The binder covers a patch of strands and neighbouring loops on a DUF2808 domain-containing protein from Gloeobacterales. The strands offer mostly polar side chains, while the loops expose a leucine and a phenylalanine. The binder, a helical minibinder of 93 residues, meets this surface mainly through its first two helices.

Target sequence: MINRRTFAFALLGSLALALPSLAQNSFSQRINATILAGETFVGQFLPSRGARRISAIVRCEVKATAYLDISNDIFNEDSIVLGASSVELKPKQAQILIVPAGLIDIQGVRIRVVNEDKTFGTVYATISVSR

Starting binder: SLKDEQLRVAEKILKVLFEMAKSNPEAKRLFHMIAKLYDAIQMKKGPYSKKLYRNLYRYEDKVEAFAKKEGSKESQEVLDLTKEFVELVEMSQ

Co-folded model of the target and the binder:
Amino acid sequence: MINRRTFAFALLGSLALALPSLAQNSFSQRINATILAGETFVGQFLPSRGARRISAIVRCEVKATAYLDISNDIFNEDSIVLGASSVELKPKQAQILIVPAGLIDIQGVRIRVVNEDKTFGTVYATISVSR
Amino acid sequence: SLKDEQLRVAEKILKVLFEMAKSNPEAKRLFHMIAKLYDAIQMKKGPYSKKLYRNLYRYEDKVEAFAKKEGSKESQEVLDLTKEFVELVEMSQ
């Protein structure tokens, strides 16, 4: 419990999160996801309220399209804005997604990756939220 | 390394299940189960979690049932590879 609270986490370690909704400067999420051909990986929403910068670096073993989705109500599917940022991924090449400046102060952001290839492949992503 | 061997065997399983998953819904479910194990092992820098081992054995149980029901050469190959994978992952315990 305390292990995941921002203030305690900032005191106990360097998880690269300094949460609390009030004290955290930045945090990141690392993702590995192996995706069937034609299927989509949908990441968990990261809290992004108060962010000054939201970005992701993403690479996939196969042809894919990566999106950053945003929402002001992460529990309401109708509130999700799909693809606030998107990029086509060539196999094994890293690409960067950045949420446009006018869209960054929002409740949550998630990565979504569509496998556009004919075989399965693994996506590797790091999503960063900076305040 | 032992981790590389685990990932190599898991990749073989993924390849067989991928082809089966095109027409077999249970193979598709098994693919997602092994993919989660594969991804977790790829990301882990320290000892594997208790949850990983629970998921490993749940996966193995499902594959055993799958192979019994299907009876195909491909399902037996998945079972054989899965037993090898379980043995390799247990070596990390």

All structures and effects on binding are computed, not measured. Each candidate makes substitutions in the current lead, initially the starting binder, and is compared with it.

What happens with L14M and M43N? Binder Leu14 rests on target Phe120, and Met43 lies along target Arg30, Ile31 and Asn32.

Result: A large predicted loss, with no reliable placement of the binder. Both nonpolar contacts may be disturbed, but their effects cannot be separated.

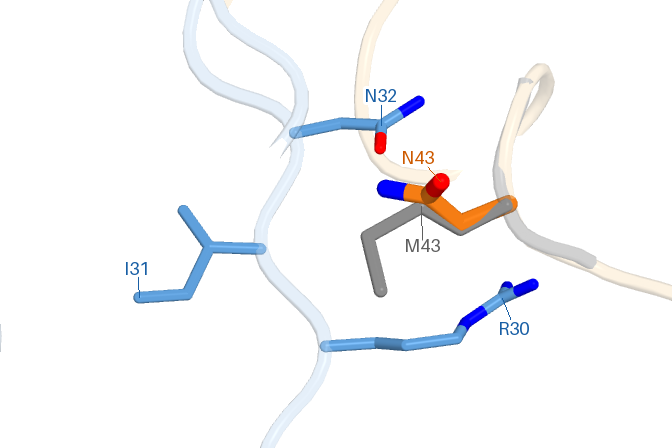
M43N is overlaid on the earlier pose near target Arg30, Ile31 and Asn32, with the old side chain gray, the new one orange and target residues blue. The close-ups each come from a single predicted structure, whose polar contacts are dashed; a bond that most other predictions lack is treated as absent in the text.

How does D39Y fare? Binder Asp39, in helix 2, touches target Asn32, Ala33 and Thr34, hydrogen bonding to that threonine's backbone and side chain.

Result: The candidate comes out far behind in the prediction, its pose uncertain. Tyrosine is probably too bulky to reproduce aspartate's close hydrogen bonds.

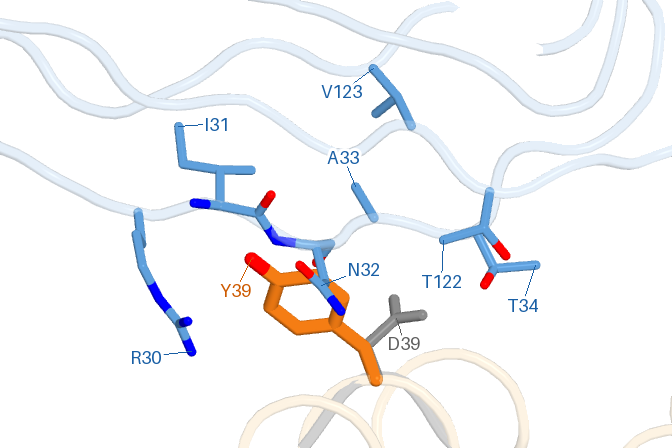
D39Y is overlaid on the earlier pose beside target Asn32, Ala33 and Thr34.

What do K28A and A35E do together? In helix 2, binder Lys28 leans on target Leu36, and Ala35 on target Thr34.

Result: The predicted loss is large, and no dependable pose emerges. Glutamate may crowd the target strand, though shortening the lysine could also matter.

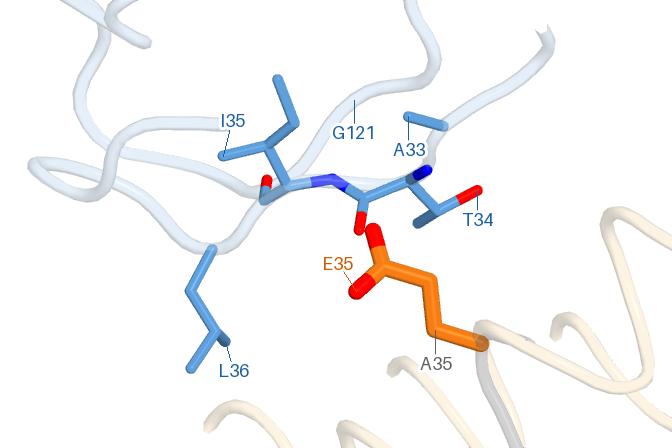
A35E appears on the earlier pose near target Thr34 and Leu36.

What follows from pairing Q42R with M43N? Binder Gln42 hydrogen bonds to target Tyr124, while Met43 covers target Arg30 through Asn32.

Result: This pair comes out behind in the prediction. Its placement is unclear, so a lost hydrogen bond or reduced packing is only a possible cause.

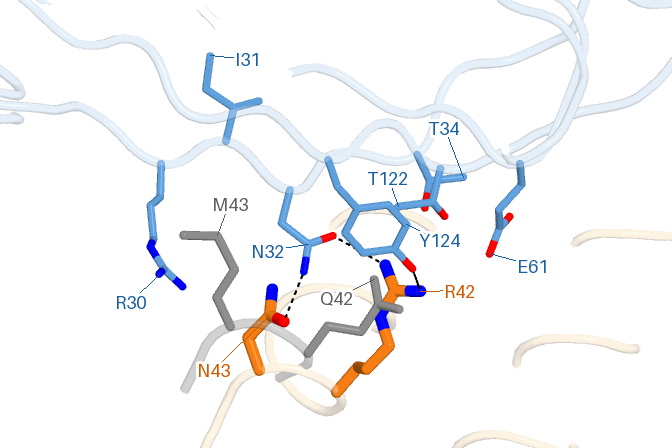
Q42R and M43N are shown with target Arg30, Asn32 and Tyr124.

What if the binder carries H32D and D39K? Its His32 hydrogen bonds to target Glu39, and its Asp39 to target Thr34.

Result: A large predicted loss, without a settled pose. The new aspartate might repel target Glu39, and lysine cannot accept hydrogen bonds as the original aspartate can.

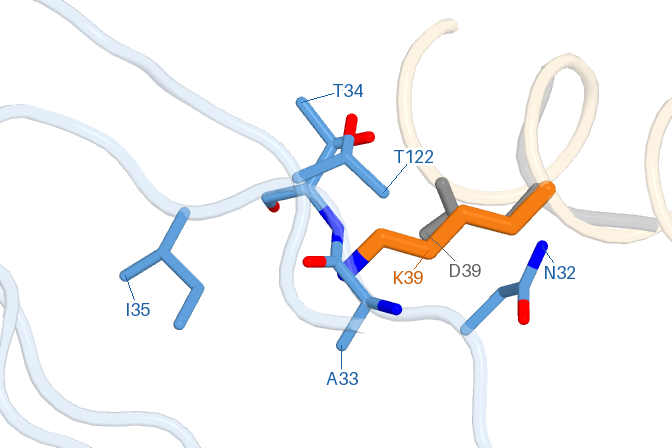
D39K is superimposed on the earlier pose by target Asn32, Ala33 and Thr34.

How does F31L compare? Binder Phe31, in helix 2, sits against both Leu36 and Phe120 in the target's loops.

Result: It falls far behind in the prediction and cannot be placed reliably. Leucine is also hydrophobic, suggesting that the ring's size and shape matter.

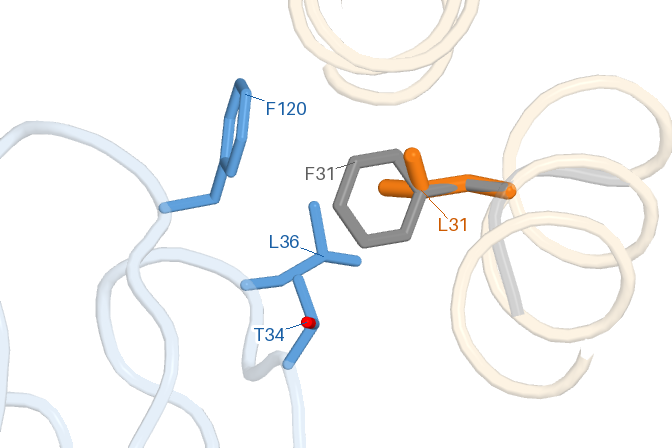
F31L is drawn on the earlier pose with target Leu36 and Phe120.

What comes of H32L with Q42I? Binder His32 and Gln42 hydrogen bond to target Glu39 and Tyr124, respectively.

Result: The pair brings a large predicted loss and an uncertain pose. Neither new side chain can hydrogen bond, which may leave those polar partners unsatisfied.

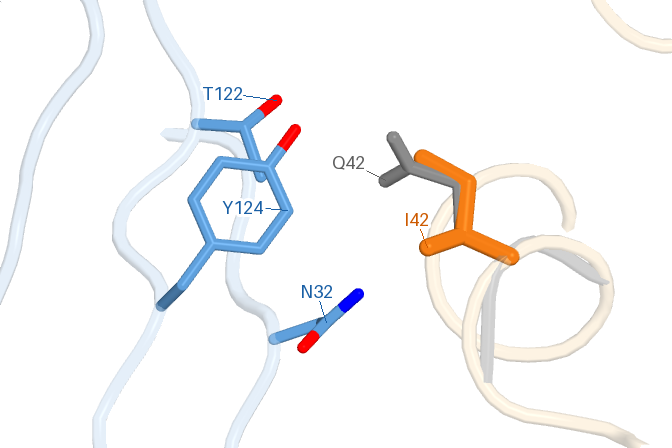
Q42I is overlaid on the earlier pose near target Asn32, Thr122 and Tyr124.

Where do E11Y and R58K take the design? Neither binder Glu11, in helix 1, nor Arg58, in helix 3, touches the target consistently.

Result: The candidate comes out far ahead in the prediction and becomes the current lead, carrying both substitutions forward. Binder Tyr11 now lies against target Phe120, and Gln42 gains packing against target Tyr124, while binder Lys58 makes no lasting contact. Extra aromatic packing is the likeliest explanation, although neither substitution is tested alone.

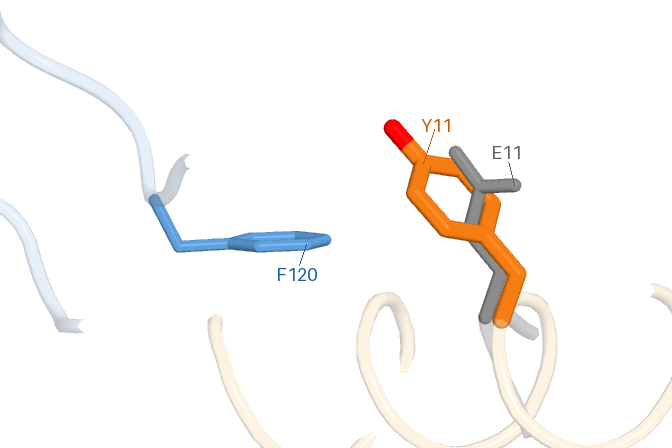
E11Y is shown beside target Phe120.

What is the effect of H32R and M43N? Binder His32 hydrogen bonds to target Glu39, and Met43 spans target Arg30 through Asn32.

Result: A predicted loss. Binder Arg32 forms a salt bridge with target Glu39, but Asn43 touches only target Asn32. Elsewhere, binder Phe18 reaches target Ala37, and binder Asp39 adds a backbone hydrogen bond to target Asn32. The missing methionine packing may outweigh these additions.

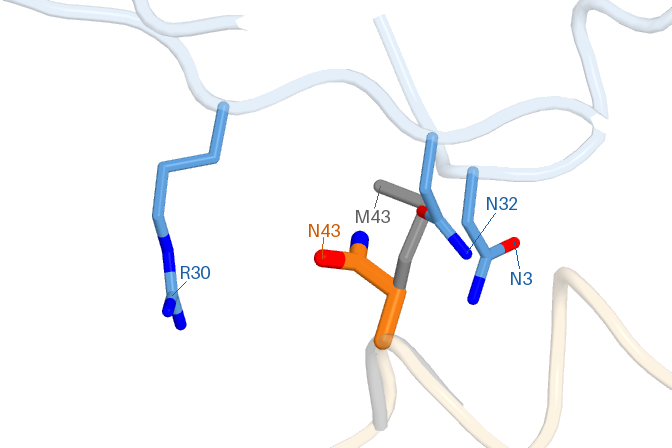
M43N is shown near target Arg30 and Asn32, with the old binder overlaid on the new pose.

How do F18H and M43D fare together? Binder Phe18, in helix 1, contacts target Leu36, Thr119 and Phe120, while Met43 meets target Arg30 through Asn32.

Result: The prediction puts this candidate far behind. Binder His18 keeps the same neighbours, and Asp43 trades packing for a salt bridge with target Arg30. These more polar side chains probably bury less favourably.

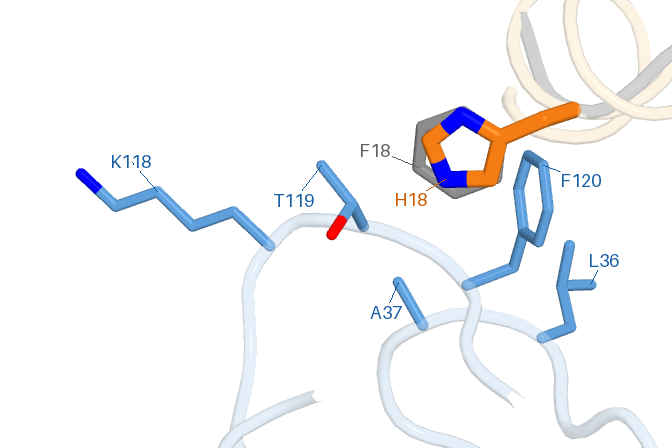
F18H appears with target Leu36, Thr119 and Phe120, the old binder superimposed on the new pose.

What does A35T do? Binder Ala35 points its methyl group at target Thr34.

Result: A large predicted loss, with no trustworthy pose. The helix probably lies too close to the strand here to admit a larger side chain.

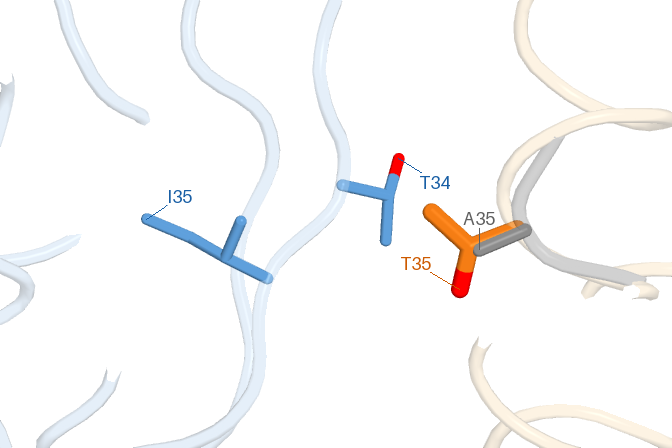
A35T is drawn on the earlier pose beside target Thr34 and Ile35.

What happens when F18N joins F31L? Both binder phenylalanines touch target Leu36 and Phe120, and Phe18 also meets target Thr119.

Result: This candidate lands far behind in the prediction, its placement unresolved. F31L was already costly alone, so the share due to F18N is unknown.

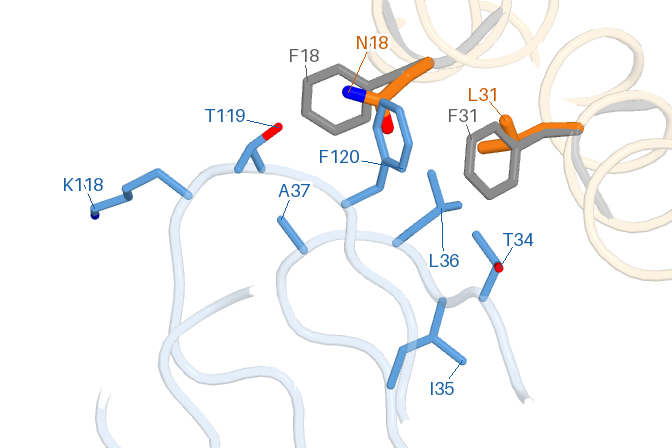
F18N and F31L are overlaid on the earlier pose near target Leu36, Thr119 and Phe120.

How about F18V with M43N? Binder Phe18 rests on target Leu36, Thr119 and Phe120, and Met43 on target Arg30 through Asn32.

Result: The predicted loss is large. The binder shifts, leaving Val18 only target Phe120 and Asn43 only target Asn32. Binder Asp39 gains a backbone hydrogen bond to target Asn32, apparently too little to offset the reduced packing.

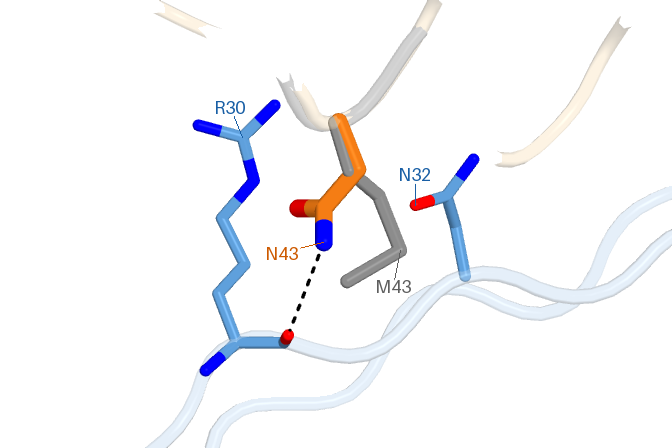
M43N appears by target Arg30 and Asn32, with the old binder laid over the new pose.

What does K44A change? Binder Lys44 sits in the loop after helix 2, without a persistent target contact.

Result: A predicted gain, and K44A joins the current lead. Binder Ala44 has no regular partner either, so contacts do not explain the outcome. Less positive charge in the vicinity of target Arg30 is one possibility.

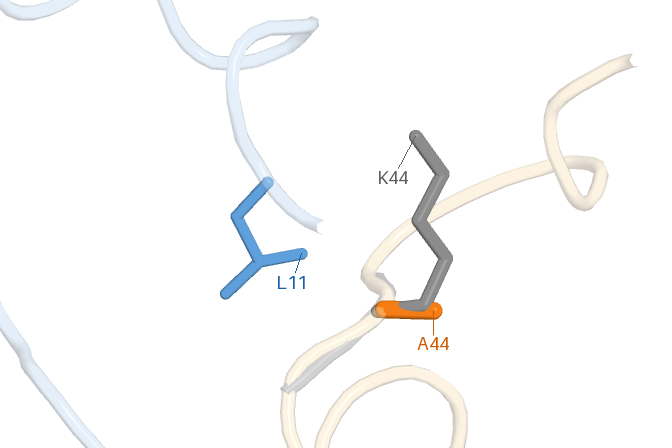
K44A is shown with target Leu11, the old binder overlaid on the new pose.

How does D39F compare? Binder Asp39 still lies across target Asn32, Ala33 and Thr34, hydrogen bonded to the threonine.

Result: It comes out far behind in the prediction, with no clear pose. As with tyrosine, a bulky ring probably crowds the strand while removing aspartate's hydrogen bonds.

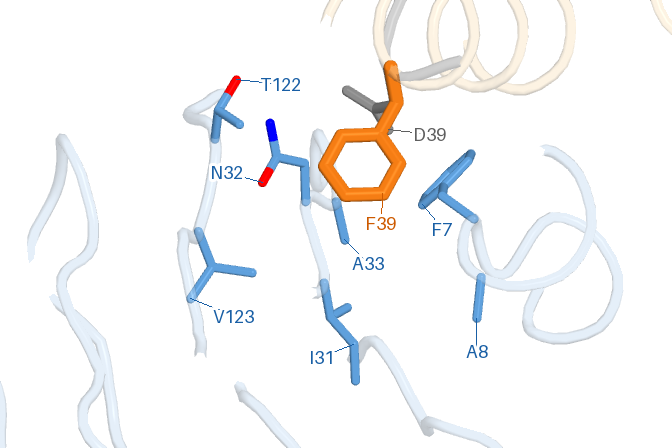
D39F is superimposed on the earlier pose near target Ile31, Asn32 and Ala33.

What follows from F31Q and M43H? Binder Phe31 touches target Leu36 and Phe120, while Met43 now rests against target Leu11, Ile31 and Asn32.

Result: A large predicted loss, and the binder's position is uncertain. Both substitutions bring polar groups to hydrophobic contacts, and either could be responsible.

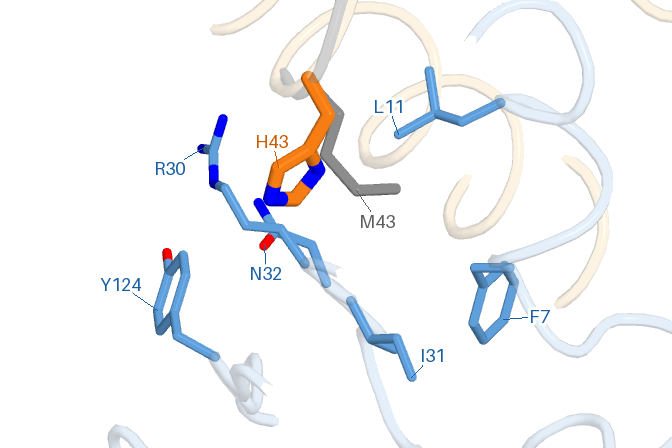
M43H is drawn on the earlier pose with target Leu11, Ile31 and Asn32.

The best design overall carries E11Y, K44A and R58K, and comes out far ahead of the starting binder in the prediction.

Its sequence: SLKDEQLRVAYKILKVLFEMAKSNPEAKRLFHMIAKLYDAIQMAKGPYSKKLYRNLYKYEDKVEAFAKKEGSKESQEVLDLTKEFVELVEMSQ

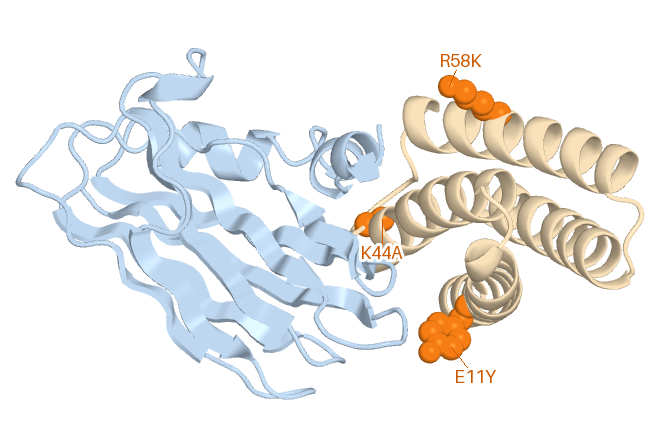
The final complex shows the target in pale blue and the binder in pale orange, with E11Y, K44A and R58K as orange spheres.

The predictions favor a hydrophobic, aromatic cluster over the target's loops. Binder Phe18 and Phe31 cover target Leu36 and Phe120, with binder Tyr11, Leu14 and Lys15 also surrounding that phenylalanine. Even leucine is a poor replacement at binder position 31, while the case for Phe18 rests on paired substitutions.

Along the strands, they favor a small Ala35 and a hydrogen-bonding Asp39 on the binder, both facing target Thr34. Paired substitutions also suggest keeping the binder's long, nonpolar Met43, along with His32 and Gln42 as polar partners for target Glu39 and Tyr124. In the binder's loop, alanine is preferred to lysine at position 44.

The changes to avoid, by these predictions, are added bulk at binder positions 35 and 39 and smaller or more polar side chains at the hydrophobic contacts, even when a new salt bridge comes with them.